# Mutating a minibinder against an IS200-like transposase

The target is a transposase IS200-like domain-containing protein from Bacteroidota.

Target sequence: MQPIQPLENEKYYHIYNRGINSDLLFKENSNYEYFLKLYDLHIEPMAETYAWCLMKNHFHFLIRIKDKEEIKTENVIQPSQSFSNLFNAYTKAFNKKYNRHGALFERPFKRKGIENENYFQNLIAYIHNNPVHHSICEHPLQYPWSSYISCISNKPTKLKRKEVMKLFGDIENFKYVHELKSNDVSIDTFF

Its site spans an N-terminal loop, strands bearing histidines and basic residues, and helices and loops rich in aromatic side chains.

Starting minibinder, 94 residues: MSEFERLEEKLAAILRRARESGEISPEDLALLQELFDAFLQFRTPASFVEDAARRAGVSREELFRILALAYREATTEEQREAIFLQMIYAGFSR

In silico complex, binder last:
Amino acid sequence: MQPIQPLENEKYYHIYNRGINSDLLFKENSNYEYFLKLYDLHIEPMAETYAWCLMKNHFHFLIRIKDKEEIKTENVIQPSQSFSNLFNAYTKAFNKKYNRHGALFERPFKRKGIENENYFQNLIAYIHNNPVHHSICEHPLQYPWSSYISCISNKPTKLKRKEVMKLFGDIENFKYVHELKSNDVSIDTFF
Amino acid sequence: MSEFERLEEKLAAILRRARESGEISPEDLALLQELFDAFLQFRTPASFVEDAARRAGVSREELFRILALAYREATTEEQREAIFLQMIYAGFSR
Repeated sequence: MQPIQPLENEKYYHIYNRGINSDLLFKENSNYEYFLKLYDLHIEPMAETYAWCLMKNHFHFLIRIKDKEEIKTENVIQPSQSFSNLFNAYTKAFNKKYNRHGALFERPFKRKGIENENYFQNLIAYIHNNPVHHSICEHPLQYPWSSYISCISNKPTKLKRKEVMKLFGDIENFKYVHELKSNDVSIDTFF
Repeated sequence: MSEFERLEEKLAAILRRARESGEISPEDLALLQELFDAFLQFRTPASFVEDAARRAGVSREELFRILALAYREATTEEQREAIFLQMIYAGFSR
């Protein structure tokens, strides 16, 4: 078995995973809400979140691991353990609720380190347009389980909304780029 | 030869075959997915896909066309996602 890369402080990551055998991770709205509650409990203390999307059988997050001085917990653990804690807690509750046994998530979860920010804009647009790419809706605004709405809202958020808007210049360009990327799943249009 | 260099050479071979034939076999699509998924496990340089293209004698424009072809020929959501993400990581844009 090849060694799994660690999650390092101060580094940016695209976190992705899916259900075993592409099985559903979310069967009803309360499942999404509970997953996000566990995310707030386990991940938000150790990471800054830039974008996210929860699809019925997989999910995406774009995060930065906080430096050690930014982490407010008294019990510092490896950042990857925070994700394992999230997945284990969600799996236990999901299995109990649906009388299910065994692993729910593929292992290990995907964690692509991001070494430069040249493609952040395209990655954020991809994450928010994931429901469009899967033919669930026609525009990111139409899907409730992503960070798109948090980005365009003025309500308080833990999302690094200001940093995201800086990458796109302003909210109008943010919306324009997302609409442009949602019109067609064609590779030529997106890139 | 390191494990990383072996993976790079396998990717280069796929790119070379795709350029020469204008097609991507189902076997090469499965191998592409396997290689791209494995790269998420290693501390892979950002230049990995570009280095494989260079080894294959494939230009950046040709690399784009080959990956776009692979995306169109993909038969599973997992294959499409793996290819699309690698195109993002490779920094393709306008």

Every structure and binding outcome here comes from computation, not experiment. All mutations are in the binder, and each mutant is built on and compared with the running best, initially the starting design.

## Phenylalanine 64 to isoleucine, isoleucine 88 to alanine

Problem: Phe64 touches target Ile187 and Phe191, while Ile88 nestles among target Tyr119, Leu123, Tyr126, Phe190 and Phe191. Could these mutations cost some grip?

Solution: Yes, the predicted grip loosens greatly, and no reliable pose emerges. Alanine probably leaves a hydrophobic cavity, though either mutation could contribute.

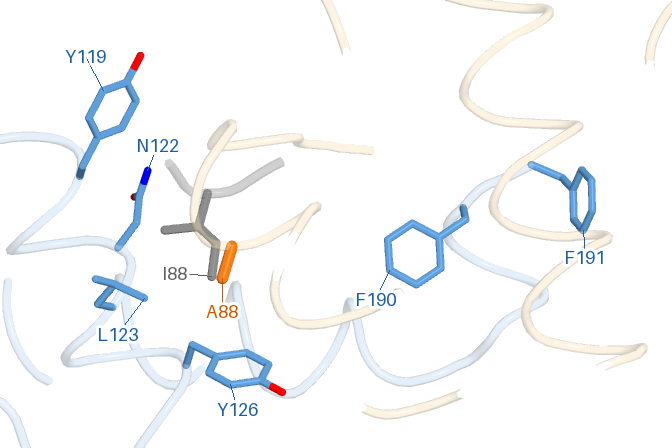
Isoleucine 88 to alanine, old side chain gray and new orange, with target residues including Tyr119, Tyr126 and Phe190 in blue. Only one of the repeated predictions is pictured each time, with dashes for its possible hydrogen bonds; only those that persist from model to model count as bonds in the text.

## Methionine 87 to lysine, phenylalanine 92 to glycine

Problem: Met87 touches target Ile187 and Phe191; Phe92 also meets that phenylalanine. Is a colleague justified in expecting poorer binding?

Solution: Yes, predicted binding weakens. The binder's placement becomes uncertain, plausibly because this greasy patch loses its nonpolar cover.

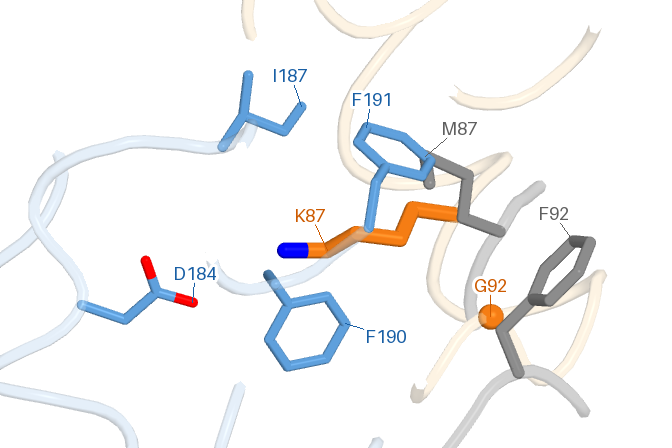
Methionine 87 to lysine and phenylalanine 92 to glycine, with target Ile187 and Phe191.

## Glutamine 41 to serine, arginine 43 to lysine

Problem: Gln41 contacts target Gln5 and Pro108, and Arg43 salt-bridges target Glu8. What happens to the interaction?

Solution: Nothing notable; the modelled interaction holds. Ser41 keeps a backbone hydrogen bond to target Gln5, and Lys43 makes one to target Pro3, suggesting that side chains matter little here.

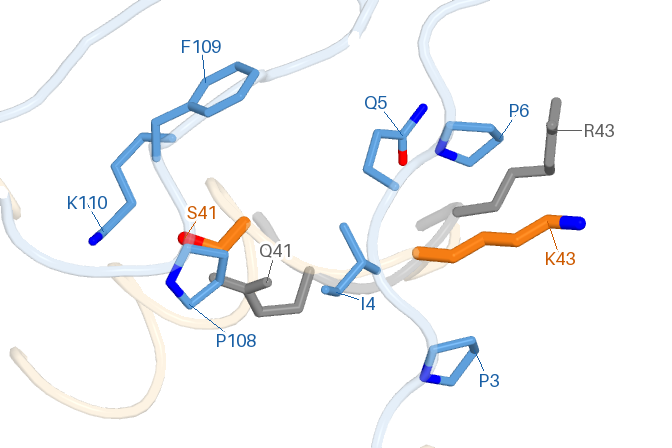
Glutamine 41 to serine and arginine 43 to lysine, with target Pro3, Gln5 and Pro108.

## Phenylalanine 84 to valine, tyrosine 89 to valine

Problem: On helix 5, Phe84 lies against target Tyr126, His133 and Phe190, and Tyr89 hydrogen-bonds to target His14. Which way does affinity shift?

Solution: Predicted affinity drops steeply, with no dependable pose. Valine probably lacks the reach of either ring.

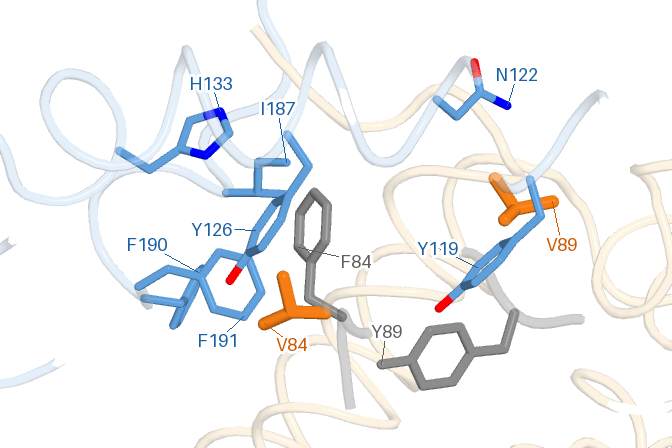
Phenylalanine 84 and tyrosine 89 to valine, with target Tyr119, Tyr126 and His133.

## Phenylalanine 4 to aspartate, phenylalanine 39 to glutamine

Problem: These phenylalanines, on helices 1 and 2, make no lasting target contact. Are the mutations likely to strengthen binding?

Solution: Yes, predicted binding improves greatly, and this mutant becomes the running best. Asp4 hydrogen-bonds to target Gln2, and Gln39 forms a backbone hydrogen bond with target Gln5. Polar residues may better suit this glutamine-bearing loop.

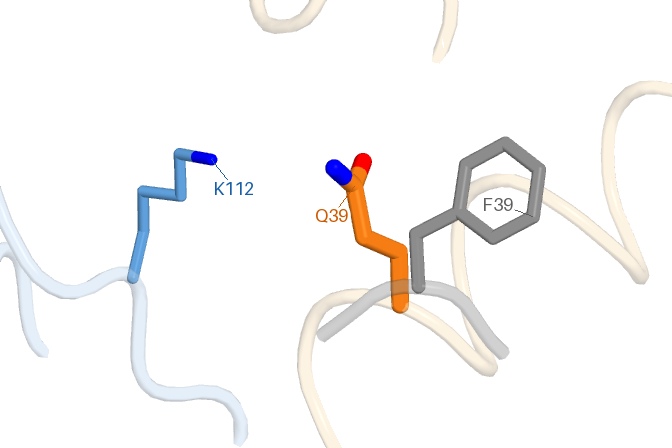
Phenylalanine 39 to glutamine, with target Lys112.

## Aspartate 37 to tryptophan, leucine 40 to methionine

Problem: Both helix 2 residues touch target Lys110, and Leu40 also meets target Arg111 and Lys112. Is the interaction likely to be reinforced?

Solution: No, it is predicted to stay as is. Met40 preserves leucine's contacts, while Trp37 adds target Tyr16, perhaps offset by losses elsewhere.

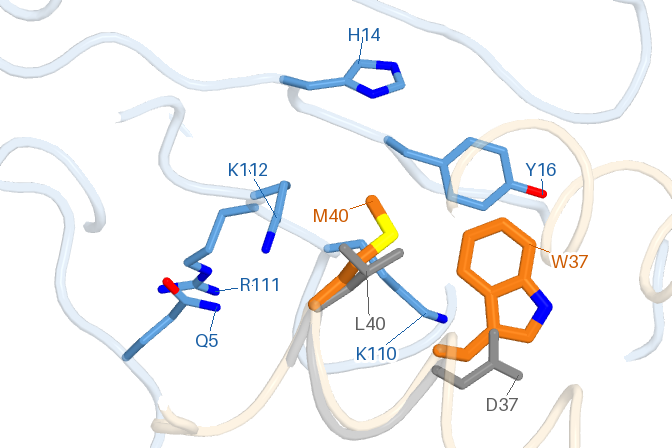
Aspartate 37 to tryptophan and leucine 40 to methionine, with target Tyr16, Lys110 and Lys112.

## Threonine 44 to leucine, phenylalanine 64 to arginine

Problem: Thr44 grazes target Gln2, and Phe64, on helix 4, rests against target Ile187 and Phe191. Could the grip suffer?

Solution: No, the computed grip tightens, giving a new running best. Leu44 remains peripheral, while Arg64 hydrogen-bonds to the backbone of target Phe191. A positive charge may suit the target's C-terminus.

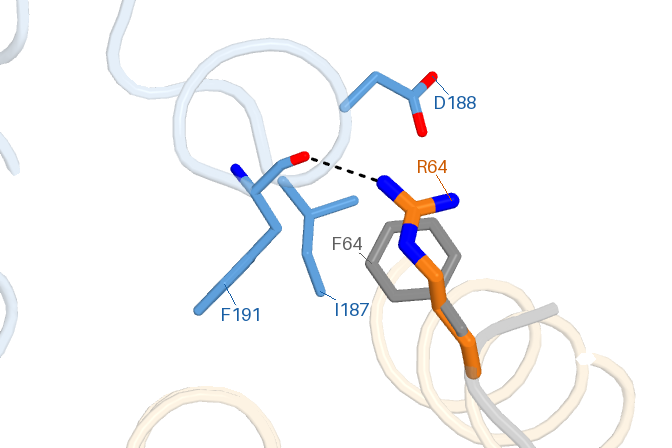
Phenylalanine 64 to arginine, with target Ile187, Asp188 and Phe191.

## Leucine 7 to serine, leucine 85 to proline

Problem: Leu7 brushes target Gln2, and Leu85 sits against target His14, Tyr16 and Tyr126. A colleague expects weaker binding. Do you agree?

Solution: Yes, predicted binding is far weaker, with no convincing pose. Proline lacks a backbone amide hydrogen and probably disrupts helix 5.

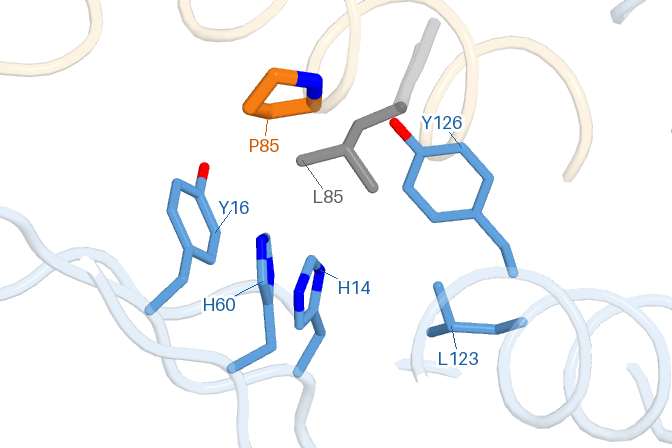
Leucine 85 to proline, with target His14, Tyr16 and Tyr126.

## Glutamate 78 to aspartate, glutamate 81 to tryptophan

Problem: Both glutamates salt-bridge target Arg18, and Glu81 hydrogen-bonds to target His60. What do the mutations do to the interaction?

Solution: They loosen the modelled interaction drastically, leaving the pose unresolved. Aspartate may fall short, and tryptophan may crowd this polar pocket.

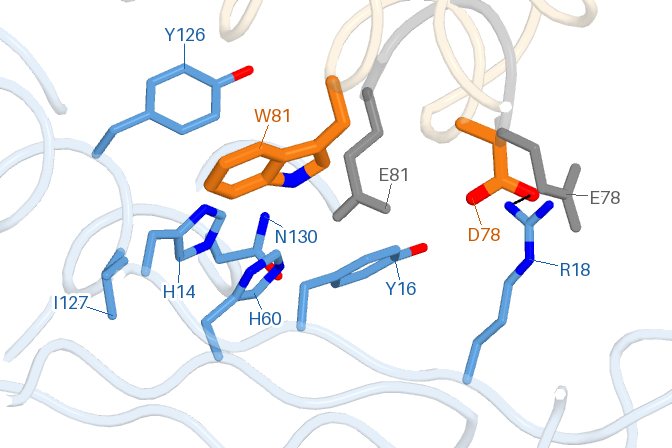
Glutamate 78 to aspartate and glutamate 81 to tryptophan, with target Arg18 and His60.

## Phenylalanine 42 to glycine, alanine 82 to aspartate

Problem: Phe42 touches target Gln2, Pro3, Ile4 and Pro108, while Ala82 has no consistent partner. Predict the direction of affinity.

Solution: Upward; predicted affinity rises, and this mutant becomes the running best. Gly42 bonds backbone to backbone with target Gln5, and Asp82 hydrogen-bonds to target Tyr16. Glycine's flexibility may let the binder's loop settle differently.

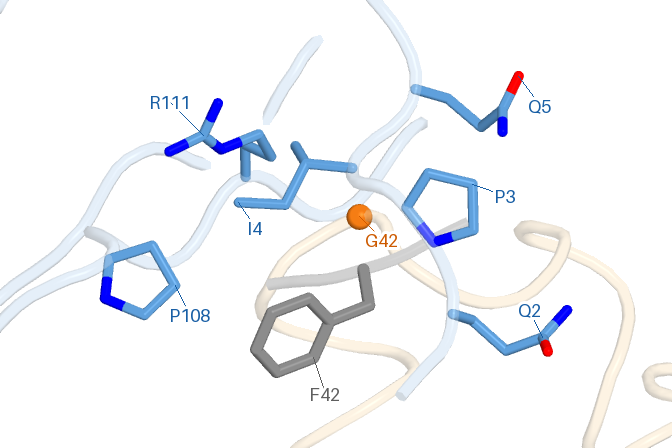
Phenylalanine 42 to glycine, with target Gln2, Gln5 and Pro108.

## Phenylalanine 84 to arginine, serine 93 to isoleucine

Problem: Phe84 lies in the target's aromatic cluster, and Ser93 skims target Asn122 and Phe191. Is stronger binding likely?

Solution: No, the prediction is neutral. Arg84 still leans on target Tyr126 and His133 and hydrogen-bonds to target Ser182; Ile93 touches target Asn183. Arginine's long, flat-tipped side chain may substitute for the ring.

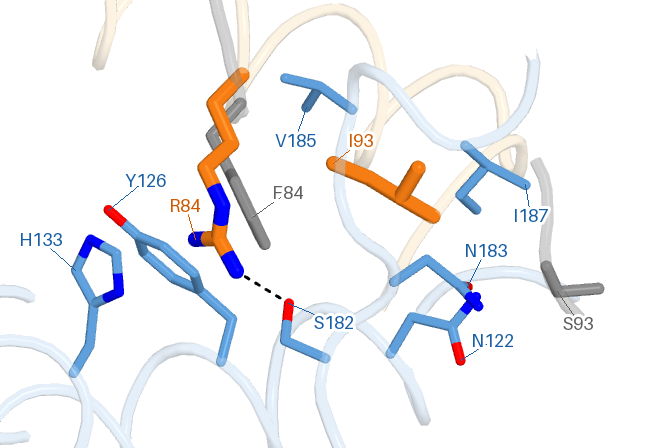
Phenylalanine 84 to arginine and serine 93 to isoleucine, with target Tyr126, Ser182 and Asn183.

## Alanine 68 to lysine, leucine 85 to phenylalanine

Problem: Ala68 scarcely reaches target Ile187, while Leu85 contacts target His14, Tyr16 and Tyr126. Will the interaction be reinforced?

Solution: No, the computed interaction is comparable. Lys68 salt-bridges target Asp188, and Phe85 reaches target His60 and Leu123, but hydrogen bonds lost elsewhere may cancel these gains.

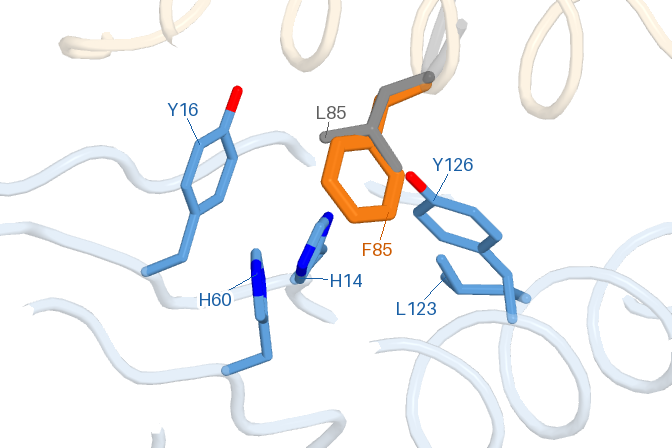
Leucine 85 to phenylalanine, with target His14, His60 and Tyr126.

## Arginine 72 to glutamate, aspartate 82 to methionine

Problem: Arg72 grazes target Asp188, and Asp82 hydrogen-bonds to target Tyr16. Could this mutant lose grip?

Solution: No, the predicted grip stays as before. Neither new residue holds a target contact, so Asp82's hydrogen bond appears dispensable.

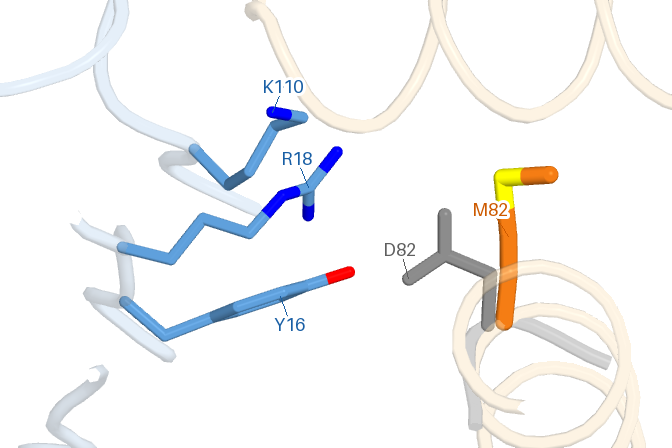
Aspartate 82 to methionine, with target Tyr16, Arg18 and Lys110.

## Glutamate 81 to threonine, serine 93 to isoleucine

Problem: Glu81 bonds with target Arg18, His60 and Tyr126, while Ser93 brushes target Asn122 and Phe191. Is binding poorer, as a colleague suspects?

Solution: Yes, predicted binding is much poorer. Thr81 merely touches target Tyr16, and Ile93 contacts target Asn122 and Phe190. Since an earlier mutant tolerates Ile93, losing glutamate's polar network is the likelier cause.

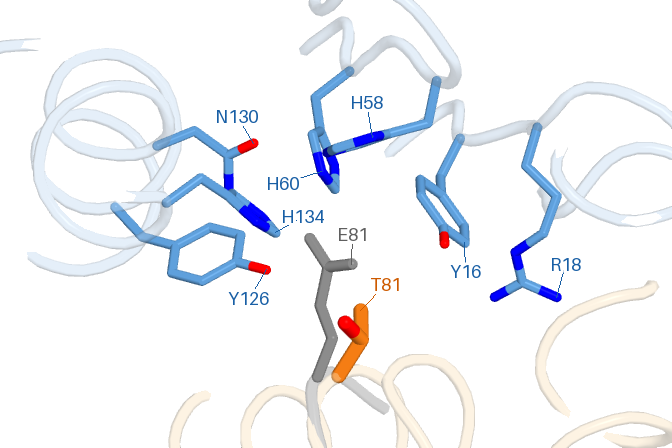
Glutamate 81 to threonine, with target Arg18, His60 and Tyr126.

## Tyrosine 89 to valine, glycine 91 to tyrosine

Problem: Tyr89 engages target His14, Lys112, Ile114 and Tyr119; Gly91 just reaches the last. How does the interaction respond?

Solution: The modelled interaction loosens severely, with no trustworthy placement. Both mutants carrying Val89 fare badly, which points toward the missing tyrosine.

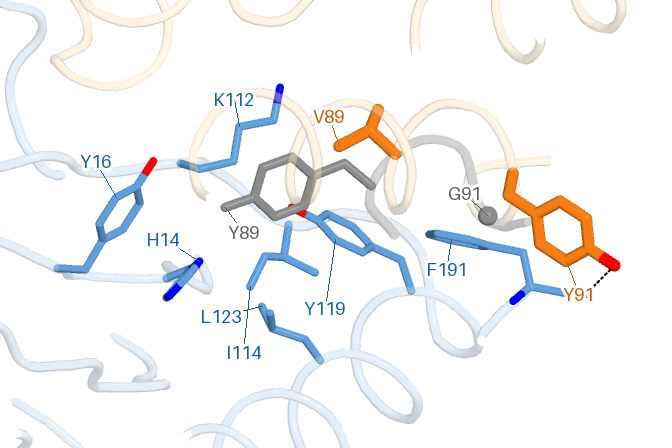
Tyrosine 89 to valine and glycine 91 to tyrosine, with target His14 and Tyr119.

## Leucine 44 to serine, tyrosine 89 to isoleucine

Problem: Leu44 skims target Gln2, while Tyr89 spans target His14 and Tyr119. Where does affinity move?

Solution: Sharply downward in the prediction, without a settled pose. Hydrophobicity alone seemingly cannot replace tyrosine's ring and hydroxyl, although Ser44 may contribute.

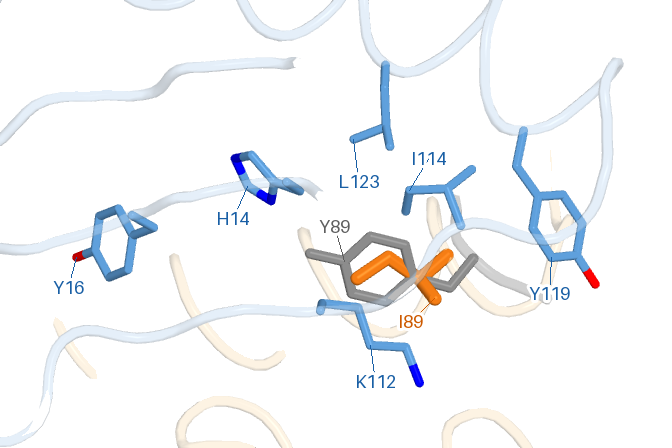
Tyrosine 89 to isoleucine, with target His14, Ile114 and Tyr119.

## Phenylalanine 84 to alanine, serine 93 to methionine

Problem: Phe84 contacts target Tyr126, His133, Ile187, Phe190 and Phe191, while Ser93 grazes the site's edge. Is binding likely to strengthen?

Solution: No, predicted binding weakens greatly. Ala84 retains only target Tyr126. Met93 reaches target Phe190 and Phe191 but apparently cannot compensate for the lost bulk.

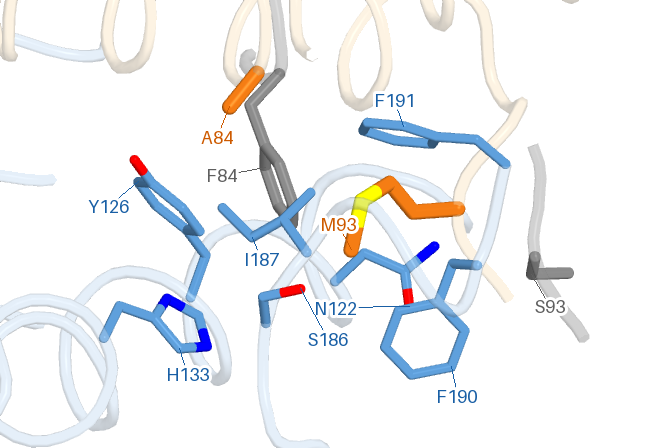
Phenylalanine 84 to alanine and serine 93 to methionine, with target Tyr126, Phe190 and Phe191.

## What the target wants

The overall best design, predicted to bind far better than the start, carries phenylalanine 4 to aspartate, phenylalanine 39 to glutamine, phenylalanine 42 to glycine, threonine 44 to leucine, phenylalanine 64 to arginine and alanine 82 to aspartate.

Final sequence: MSEDERLEEKLAAILRRARESGEISPEDLALLQELFDAQLQGRLPASFVEDAARRAGVSREELRRILALAYREATTEEQREDIFLQMIYAGFSR

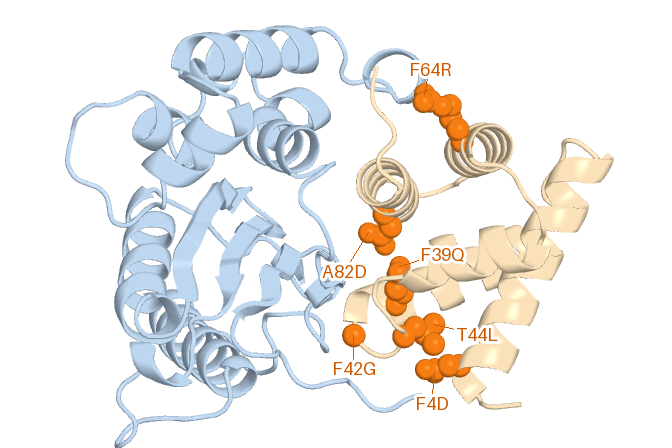
The final complex, target pale blue and binder pale orange, with side chains that differ from the start as orange spheres.

The predictions favor an interface carried by binder helix 5: glutamate at 81 facing target Arg18 and His60, a large side chain such as phenylalanine or arginine at 84, leucine or phenylalanine at 85, nonpolar bulk at 87 and 88, and tyrosine at 89. Around that core, they favor polar residues at binder positions 4 and 39, glycine at 42, arginine at 64 and phenylalanine at 92. Because the mutations come in pairs, these individual preferences are inferences.

The predictions argue against shrinking binder residues 84, 88 or 89, replacing Glu81, or putting proline in helix 5.